Scientist: The target is a YdhG-like domain-containing protein, and the starting design is a two-helix minibinder.

Target sequence: MDKGGINNPEENKSASMQIDKIIKEERTWKGEILIKIRKVINETDPRIYEEVKWKKPSNPAGIPVWSYNGIICFGNILKNSVRLTFPKGVKVVDQDGLFNSRMDSKTVRAVDYFENDTIDEKKLTSVILQIIDMNEKNALKKK

Starting binder: QEENDDEEEDEEKAIILAKIEEAIEKIRSMIRKLRKSGGSSRLIKKLEEIAKVLEKYKAMLLQ

Co-folded model of the target and the binder:
């Protein structure tokens, strides 16, 4: 029986606890941004699940990833910002202008959040829902 | 700085994953068309094998 599937509740609980720790250890405004981003993402659709990926010696904790039938987005804590990257960002209709980073990429888009930024929930939710739809459509085509 | 280097590496993985997913979707679209038109089962099996290899590479990058 396959325990390592994309949506494994036991791994999701562990990932959420790891993200809790990442946020707790970030004792700056960046931690507060992560809390706000995380809340909006998880409230967008209950089918979204959390993962921690791409652990490396320079960042042994890894990074938070939000997924539904594949990656929706992931977060990086940078020196001067918190960056939320969308691997399918160029396919999204970003009508209201959420993206402000990786605008020259042929594939991805991102949002850099800075100190004192508020989270525009409508823009973020709109992008997430479009990616969920793309991921669901792709998953159905695999059958 | 290490944070920016790590993020650039993560972005590179995201780009590769997106390209692999597009390739898999194109292959699955080809398989669906072949099945509807009564196309070669040998060709369908070869395409399925390629998709499986790509799924394996995708899984490795998602670690």
């Amino acid at each position: 029986m396959d325990k390592g599937g994309i949506n494994n509740p036991e791994e999701n609980k562990s990932a959420s606890m790891q993200i809790d720790k990442i946020i707790k250890e970030e004792r700056t405004w960046k931690g507060e941004i992560l809390i706000k981003i995380r809340k909006v993402i998880n409230e967008t659709d209950p089918r979204i699940y959390e993962e921690v990926k791409w652990k490396k010696p320079s960042n042994p904790a890894g990074i938070p990833v939000w997924s539904y039938n594949g990656i929706i987005c992931f977060g990086n804590i940078l020196k001067n910002s918190v960056r939320l990257t969308f691997p399918k960002g160029v396919k999204v209709v970003d009508q209201d202008g959420l993206f402000n980073s990786r605008m020259d990429s042929k594939t991805v888009r991102a949002v850099d959040y800075f100190e004192n930024d508020t989270i525009d929930e409508k823009k973020l939710t709109s992008v997430i829902l479009q990616i969920i739809d793309m991921n669901e459509k792709n998953a159905l085509k695999k059958k | 700085q290490e944070e920016n280097d790590d993020e650039e590496e993560d972005e590179e993985k995201a780009i590769i994953l997106a390209k692999i997913e597009e390739a898999i979707e194109k292959i699955r679209s080809m398989i669906r068309k072949l099945r509807k038109s009564g196309g070669s089962s040998r060709l369908i099996k070869k395409l399925e094998e390629i998709a499986k290899v790509l799924e394996k590479y995708k899984a490795m990058l998602l670690q």

What is the site like?

Colleague: It spans strands, loops and helices, with target residues W54, I71 and F74 among many lysines and arginines. The binder meets it mainly through helix 1, plus the end of helix 2. All structures and outcomes here are computed predictions, untested by experiment.

Scientist: So if I introduce N4I+E11T into the binder, does binding go down?

Colleague: No, it's predicted to hold steady. In helix 1, position 4 still only grazes target L78. T11 stays against target R102 but gives up the salt bridge and the contact with target V108. The starting design remains our template, the best so far, on which each candidate is built.

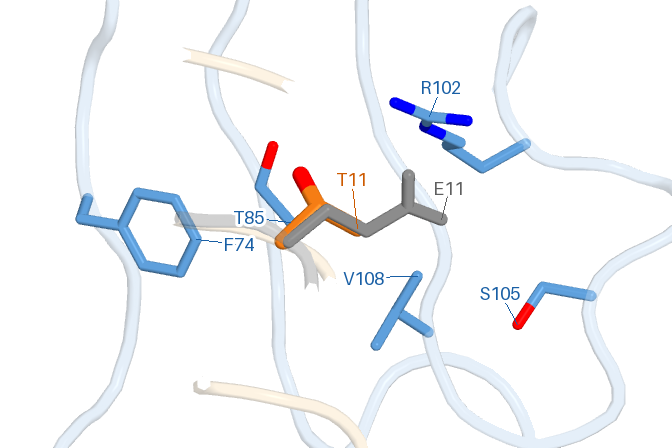
E11T near target R102 and V108, with the old side chain gray, the new one orange and target residues blue. These views use one predicted model apiece and draw its polar contacts as dashes; the text goes by what most predictions agree on, which may be fewer bonds.

Scientist: Is D10I+Q63S an upgrade over the template?

Colleague: No, it's a large predicted downgrade. Isoleucine keeps helix 1 against target W54 and F74, but loses aspartate's salt bridge to target K56 and hydrogen bond to N76. The binder's last residue also loses its backbone hydrogen bond with target W54. Either substitution could be responsible.

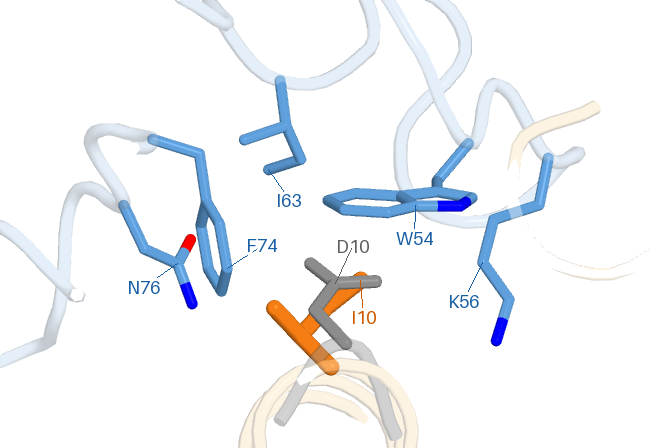
D10I among target W54, K56, F74 and N76.

Scientist: Does Q1E+E22W strengthen binding?

Colleague: No, modelled binding gets weaker. The binder's first residue leaves target K79, and tryptophan in helix 1 replaces a salt bridge to target K91 without finding a steady partner.

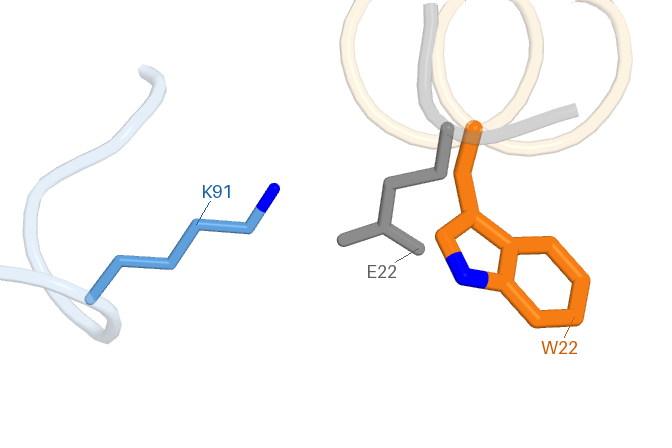
E22W and target K91.

Scientist: How would D10P change the interaction?

Colleague: It's expected to weaken it. Proline touches target W54, I63 and F74, but the polar links to K56 and N76 disappear. That suggests nonpolar contact can't replace them, though proline may also strain the helix.

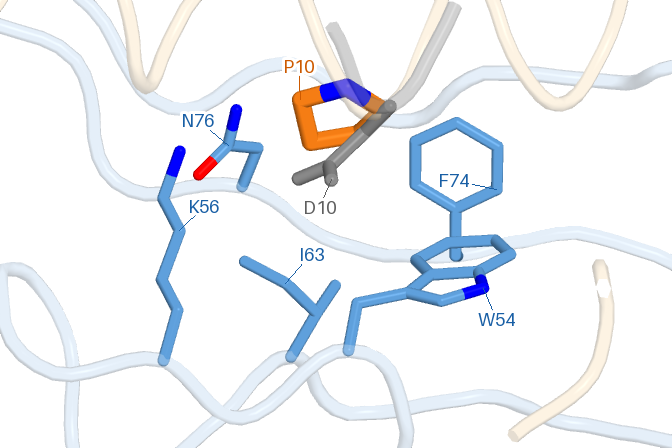
D10P with target W54, K56, I63, F74 and N76.

Scientist: If I introduce K13H, does binding go down?

Colleague: Yes, it's predicted to drop. This helix 1 residue still rests on target W54, and a positive charge near target K56 is gone. That looks helpful, so the contacts don't explain the drop.

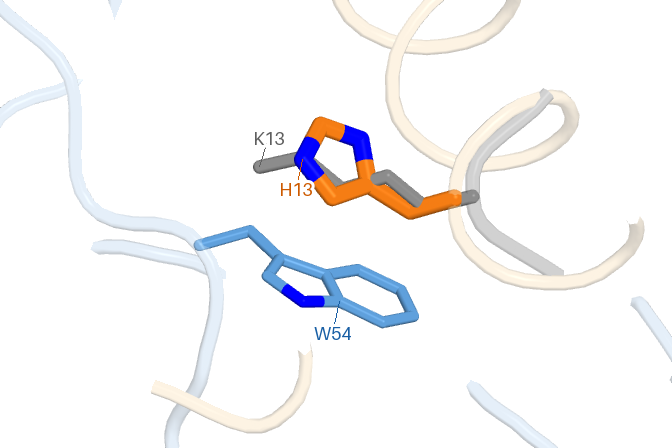
K13H beside target W54.

Scientist: Is E7M+L62I an upgrade?

Colleague: No, it's a computed downgrade. In helix 1, methionine keeps touching target N76, L78 and R83, but cannot form glutamate's salt bridges to R83 and R102. In helix 2, position 62 loses contact with target I71. The two effects can't be separated.

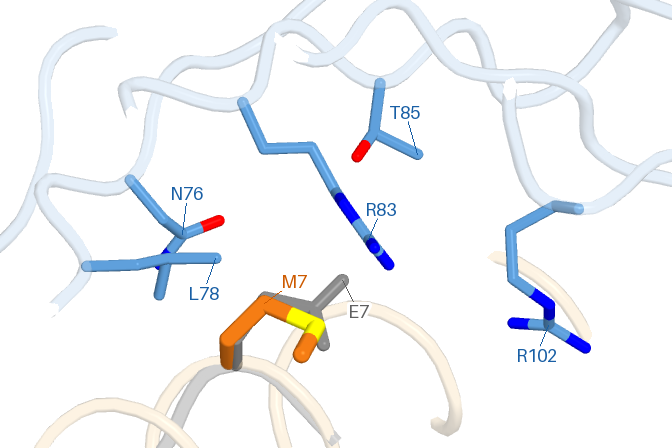
E7M near target N76, L78, R83 and R102.

Scientist: Does K19D+E22D strengthen binding?

Colleague: No, predicted binding stays about the same. Along helix 1, D19 only brushes target T107, and the shorter acid at 22 still pairs with target K91.

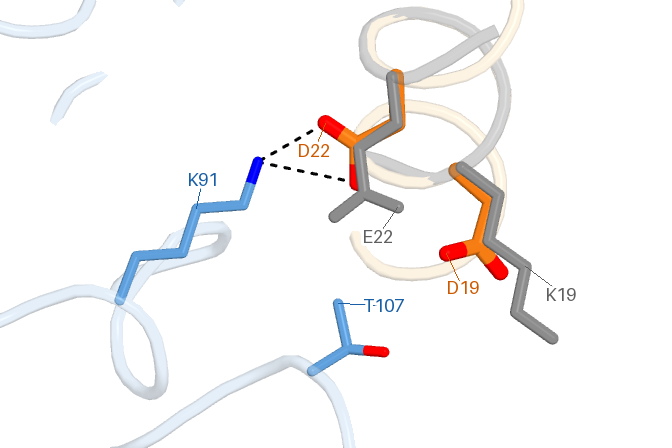
E22D and K19D with target K91 and T107.

Scientist: How would E55M change the interaction?

Colleague: It likely wouldn't, by the prediction. This helix 2 glutamate only skims target K142, and methionine finds no lasting contact, so little is exchanged.

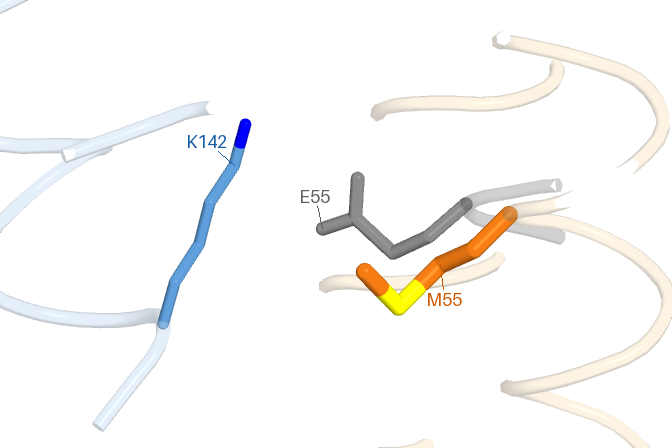
E55M and target K142.

Scientist: So if I introduce N4E, does binding go down?

Colleague: No, it's predicted to go up. Where asparagine hardly reaches target L78, glutamate hydrogen-bonds to the backbone of target K79, and binder E2 now meets target S58. This may secure the start of helix 1, with a charge that suits the basic surface. N4E joins the template.

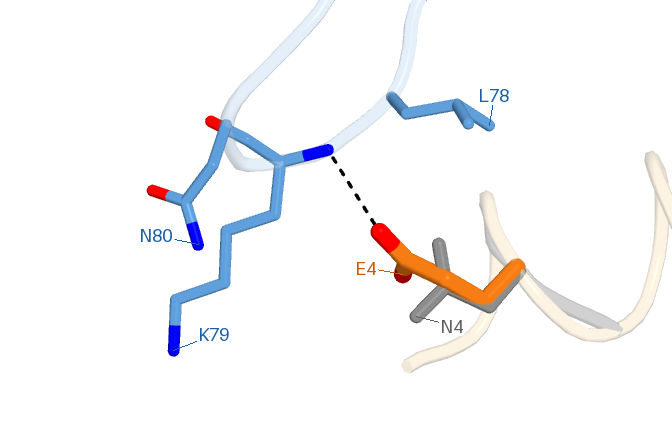
N4E beside target L78, K79 and N80.

Scientist: Is E7F an upgrade over that template?

Colleague: No, it's a large predicted downgrade. Phenylalanine still lies against target N76, L78 and R83, but both arginine salt bridges go. Other helix 1 contacts shift too, perhaps to accommodate the ring.

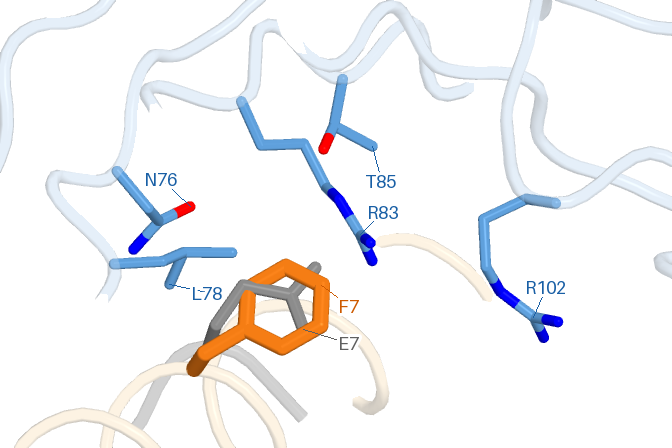
E7F among target N76, L78, R83 and R102.

Scientist: Does E7N strengthen binding?

Colleague: No, modelled binding stays about the same. Asparagine also loses both bridges, so their loss alone can't explain E7F. It keeps touching target N76 and L78, while binder E11 pairs with target R83. A modest polar side chain apparently fits better than a bulky nonpolar one. The template keeps E7.

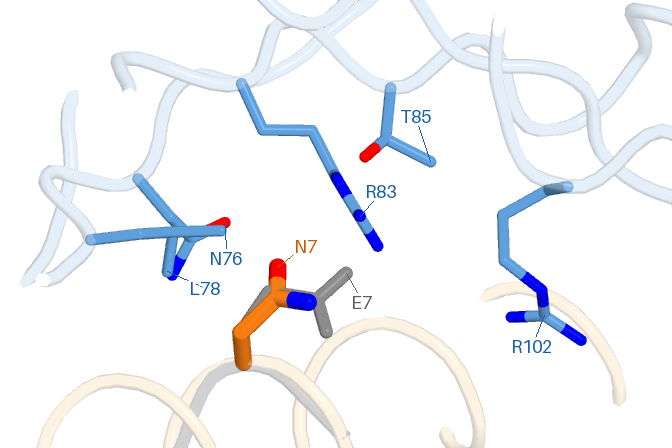
E7N with target N76, L78, R83 and R102.

Scientist: How would E25K change the interaction?

Colleague: Little change is expected. Glutamate in helix 1 rests against target K141, and lysine puts a like charge there. Perhaps these flexible side chains can ease the repulsion.

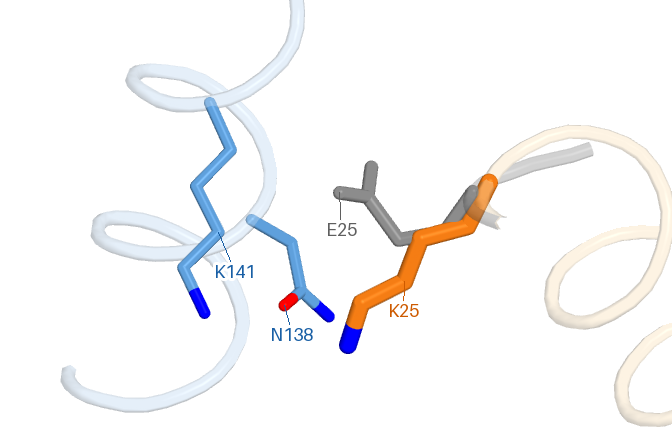
E25K near target N138 and K141.

Scientist: If I introduce E21Q+K58R, does binding go down?

Colleague: No, it holds steady in the prediction. Position 21 in helix 1 loses its salt bridge to target K88, while R58 in helix 2 gains one to target D2 and stays near target K142. The changes may offset each other.

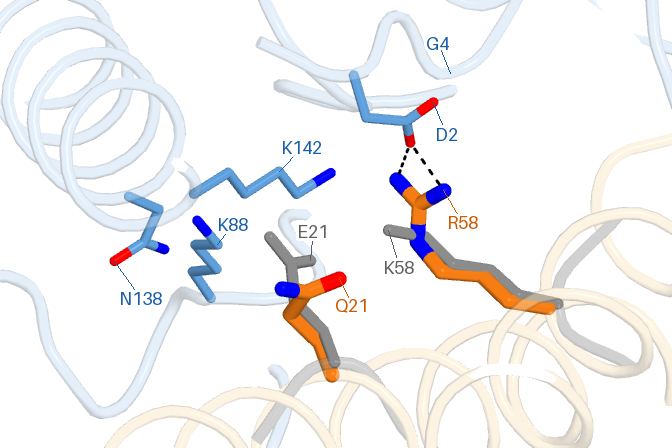
K58R and E21Q with target D2, K88 and K142.

Scientist: Is E4H+K19R an upgrade?

Colleague: No, it's a large computed downgrade. Histidine loses the hydrogen bond to target K79's backbone, and arginine loses a faint contact with target T107. Given N4E, I suspect position 4, but this pair doesn't isolate it.

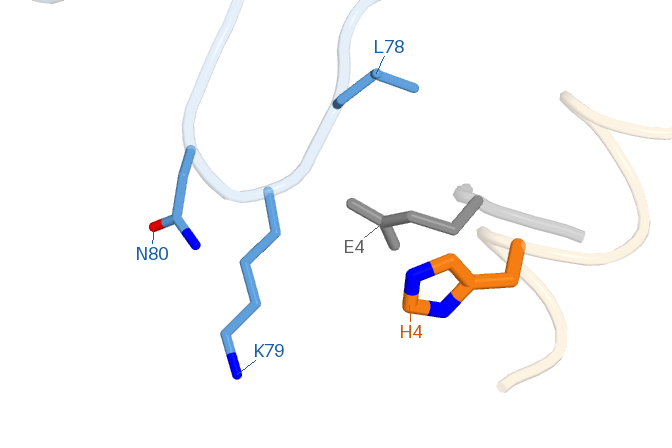
E4H near target L78, K79 and N80.

Scientist: Does D6S+E11G strengthen binding?

Colleague: No, predicted binding is about the same. Serine in helix 1 trades a hydrogen bond with target S58 for hydrogen bonding with K56. Glycine gives up the bridge to target R102 and contact with V108, again suggesting that binder E11 is replaceable.

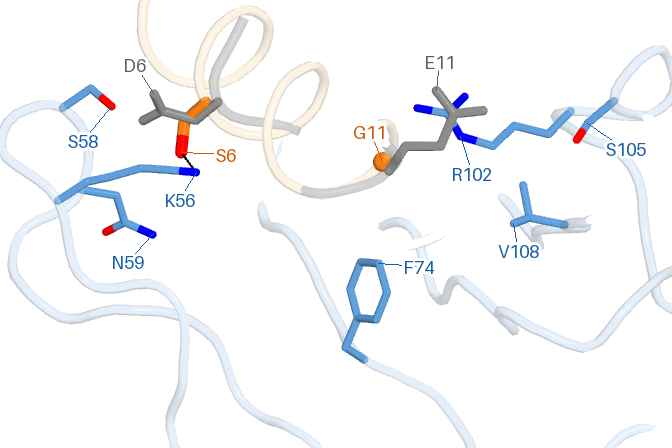
D6S and E11G with target K56, S58, R102 and V108.

Scientist: How would E25G+R28Y change the interaction?

Colleague: It's predicted to strengthen it. Late in helix 1, glycine lets go of target K141, while tyrosine lies against both K141 and K142, where arginine meets only K142. A neutral ring plausibly suits those lysines better than another positive charge. Binder E55 also gains a bridge to target K142, while binder E22 loses its own to target K91. Neither substitution gets sole credit, and both enter the template.

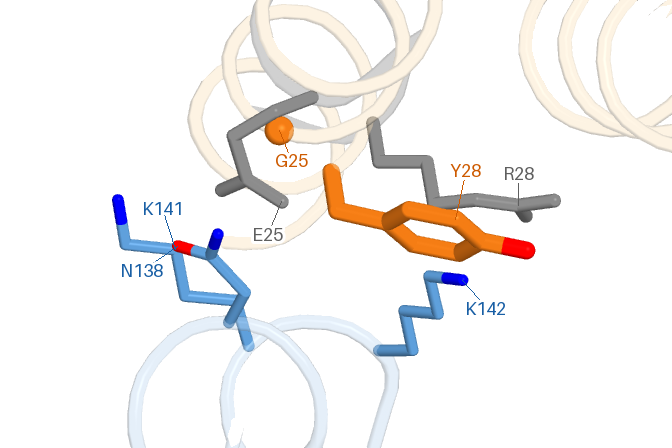
R28Y and E25G near target N138, K141 and K142.

Scientist: So if I introduce L17I+R35K, does binding go down?

Colleague: No, computed binding goes up. Position 17 moves from target W54 to I71, while binder A18 meets target K88 and binder E21 gains a backbone hydrogen bond with target N138. Some contacts go, including binder E7's bridge to target R102. Position 35, also in helix 1, has no steady partner either way, so isoleucine may be reseating the helix, though that isn't isolated. Both are carried forward.

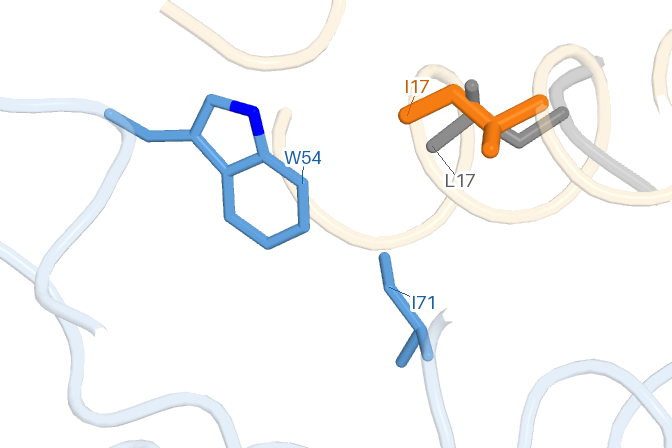
L17I with target W54 and I71.

Scientist: Is E7D+Q63M an upgrade?

Colleague: No, it's a predicted downgrade. The shorter aspartate keeps the bridge to target R83 but no longer nestles against it. M63 retains the backbone bond with target W54, yet neighboring binder L62 loses its bond to target K53. Binder E2 and E3 lose contacts too, so both ends may loosen.

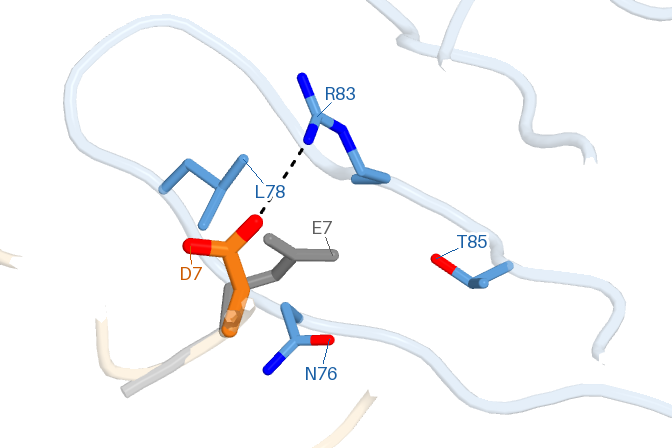
E7D near target N76, L78 and R83.

Scientist: Does K13F strengthen binding?

Colleague: No, modelled binding gets much weaker. The binder adopts a different pose, with phenylalanine against target K56 instead of W54. Together with K13H, this hints that lysine's flexible chain fits where rings don't.

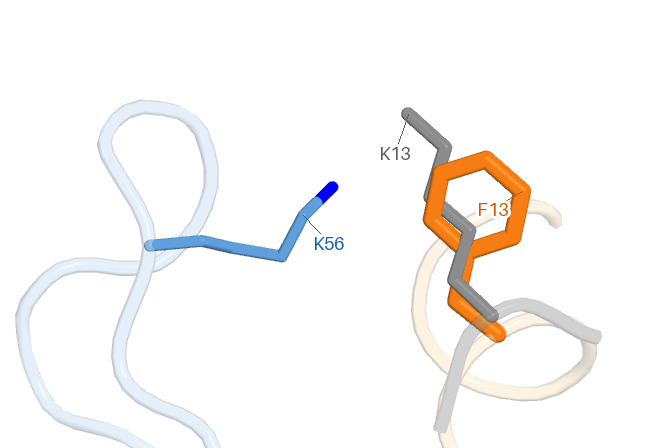
K13F and target K56, with the old binder laid onto the new pose.

Scientist: Which design comes out best overall?

Colleague: The one carrying N4E+L17I+E25G+R28Y+R35K. It's predicted to bind far better than the start, and its interface is modelled with confidence.

Final binder: QEEEDDEEEDEEKAIIIAKIEEAIGKIYSMIRKLKKSGGSSRLIKKLEEIAKVLEKYKAMLLQ

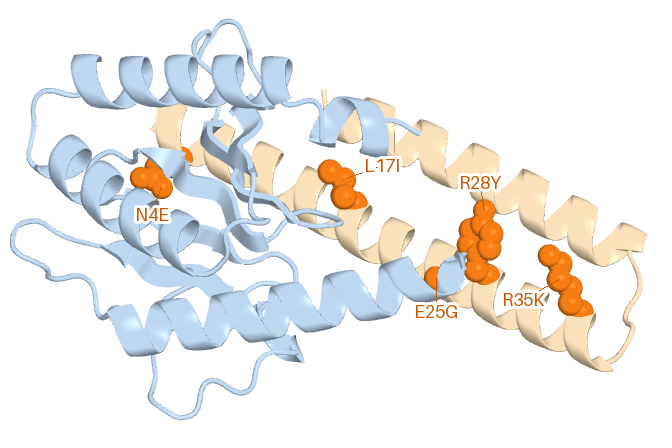
The final complex, with the target pale blue, the binder pale orange and side chains that differ from the start as orange spheres.

Scientist: What does this target want from a binder?

Colleague: The predictions favor an acidic start to helix 1, especially glutamate at 4 near target L78 and K79, and aspartate at 10 for target K56 and N76. Binder position 7 suits glutamate or asparagine, and 13 suits lysine against target W54. Farther along, they favor isoleucine at 17 against target I71 and tyrosine at 28 across target K141 and K142, though each arrives with a partner substitution. Binder residues 61 to 63 hold target K53 and W54 through backbone hydrogen bonds.

Not every salt bridge appears necessary, and binder positions 6, 11 and 25 tolerate change. The predictions argue against rings at 7 or 13, and against trading the polar links at 10 for nonpolar contact alone.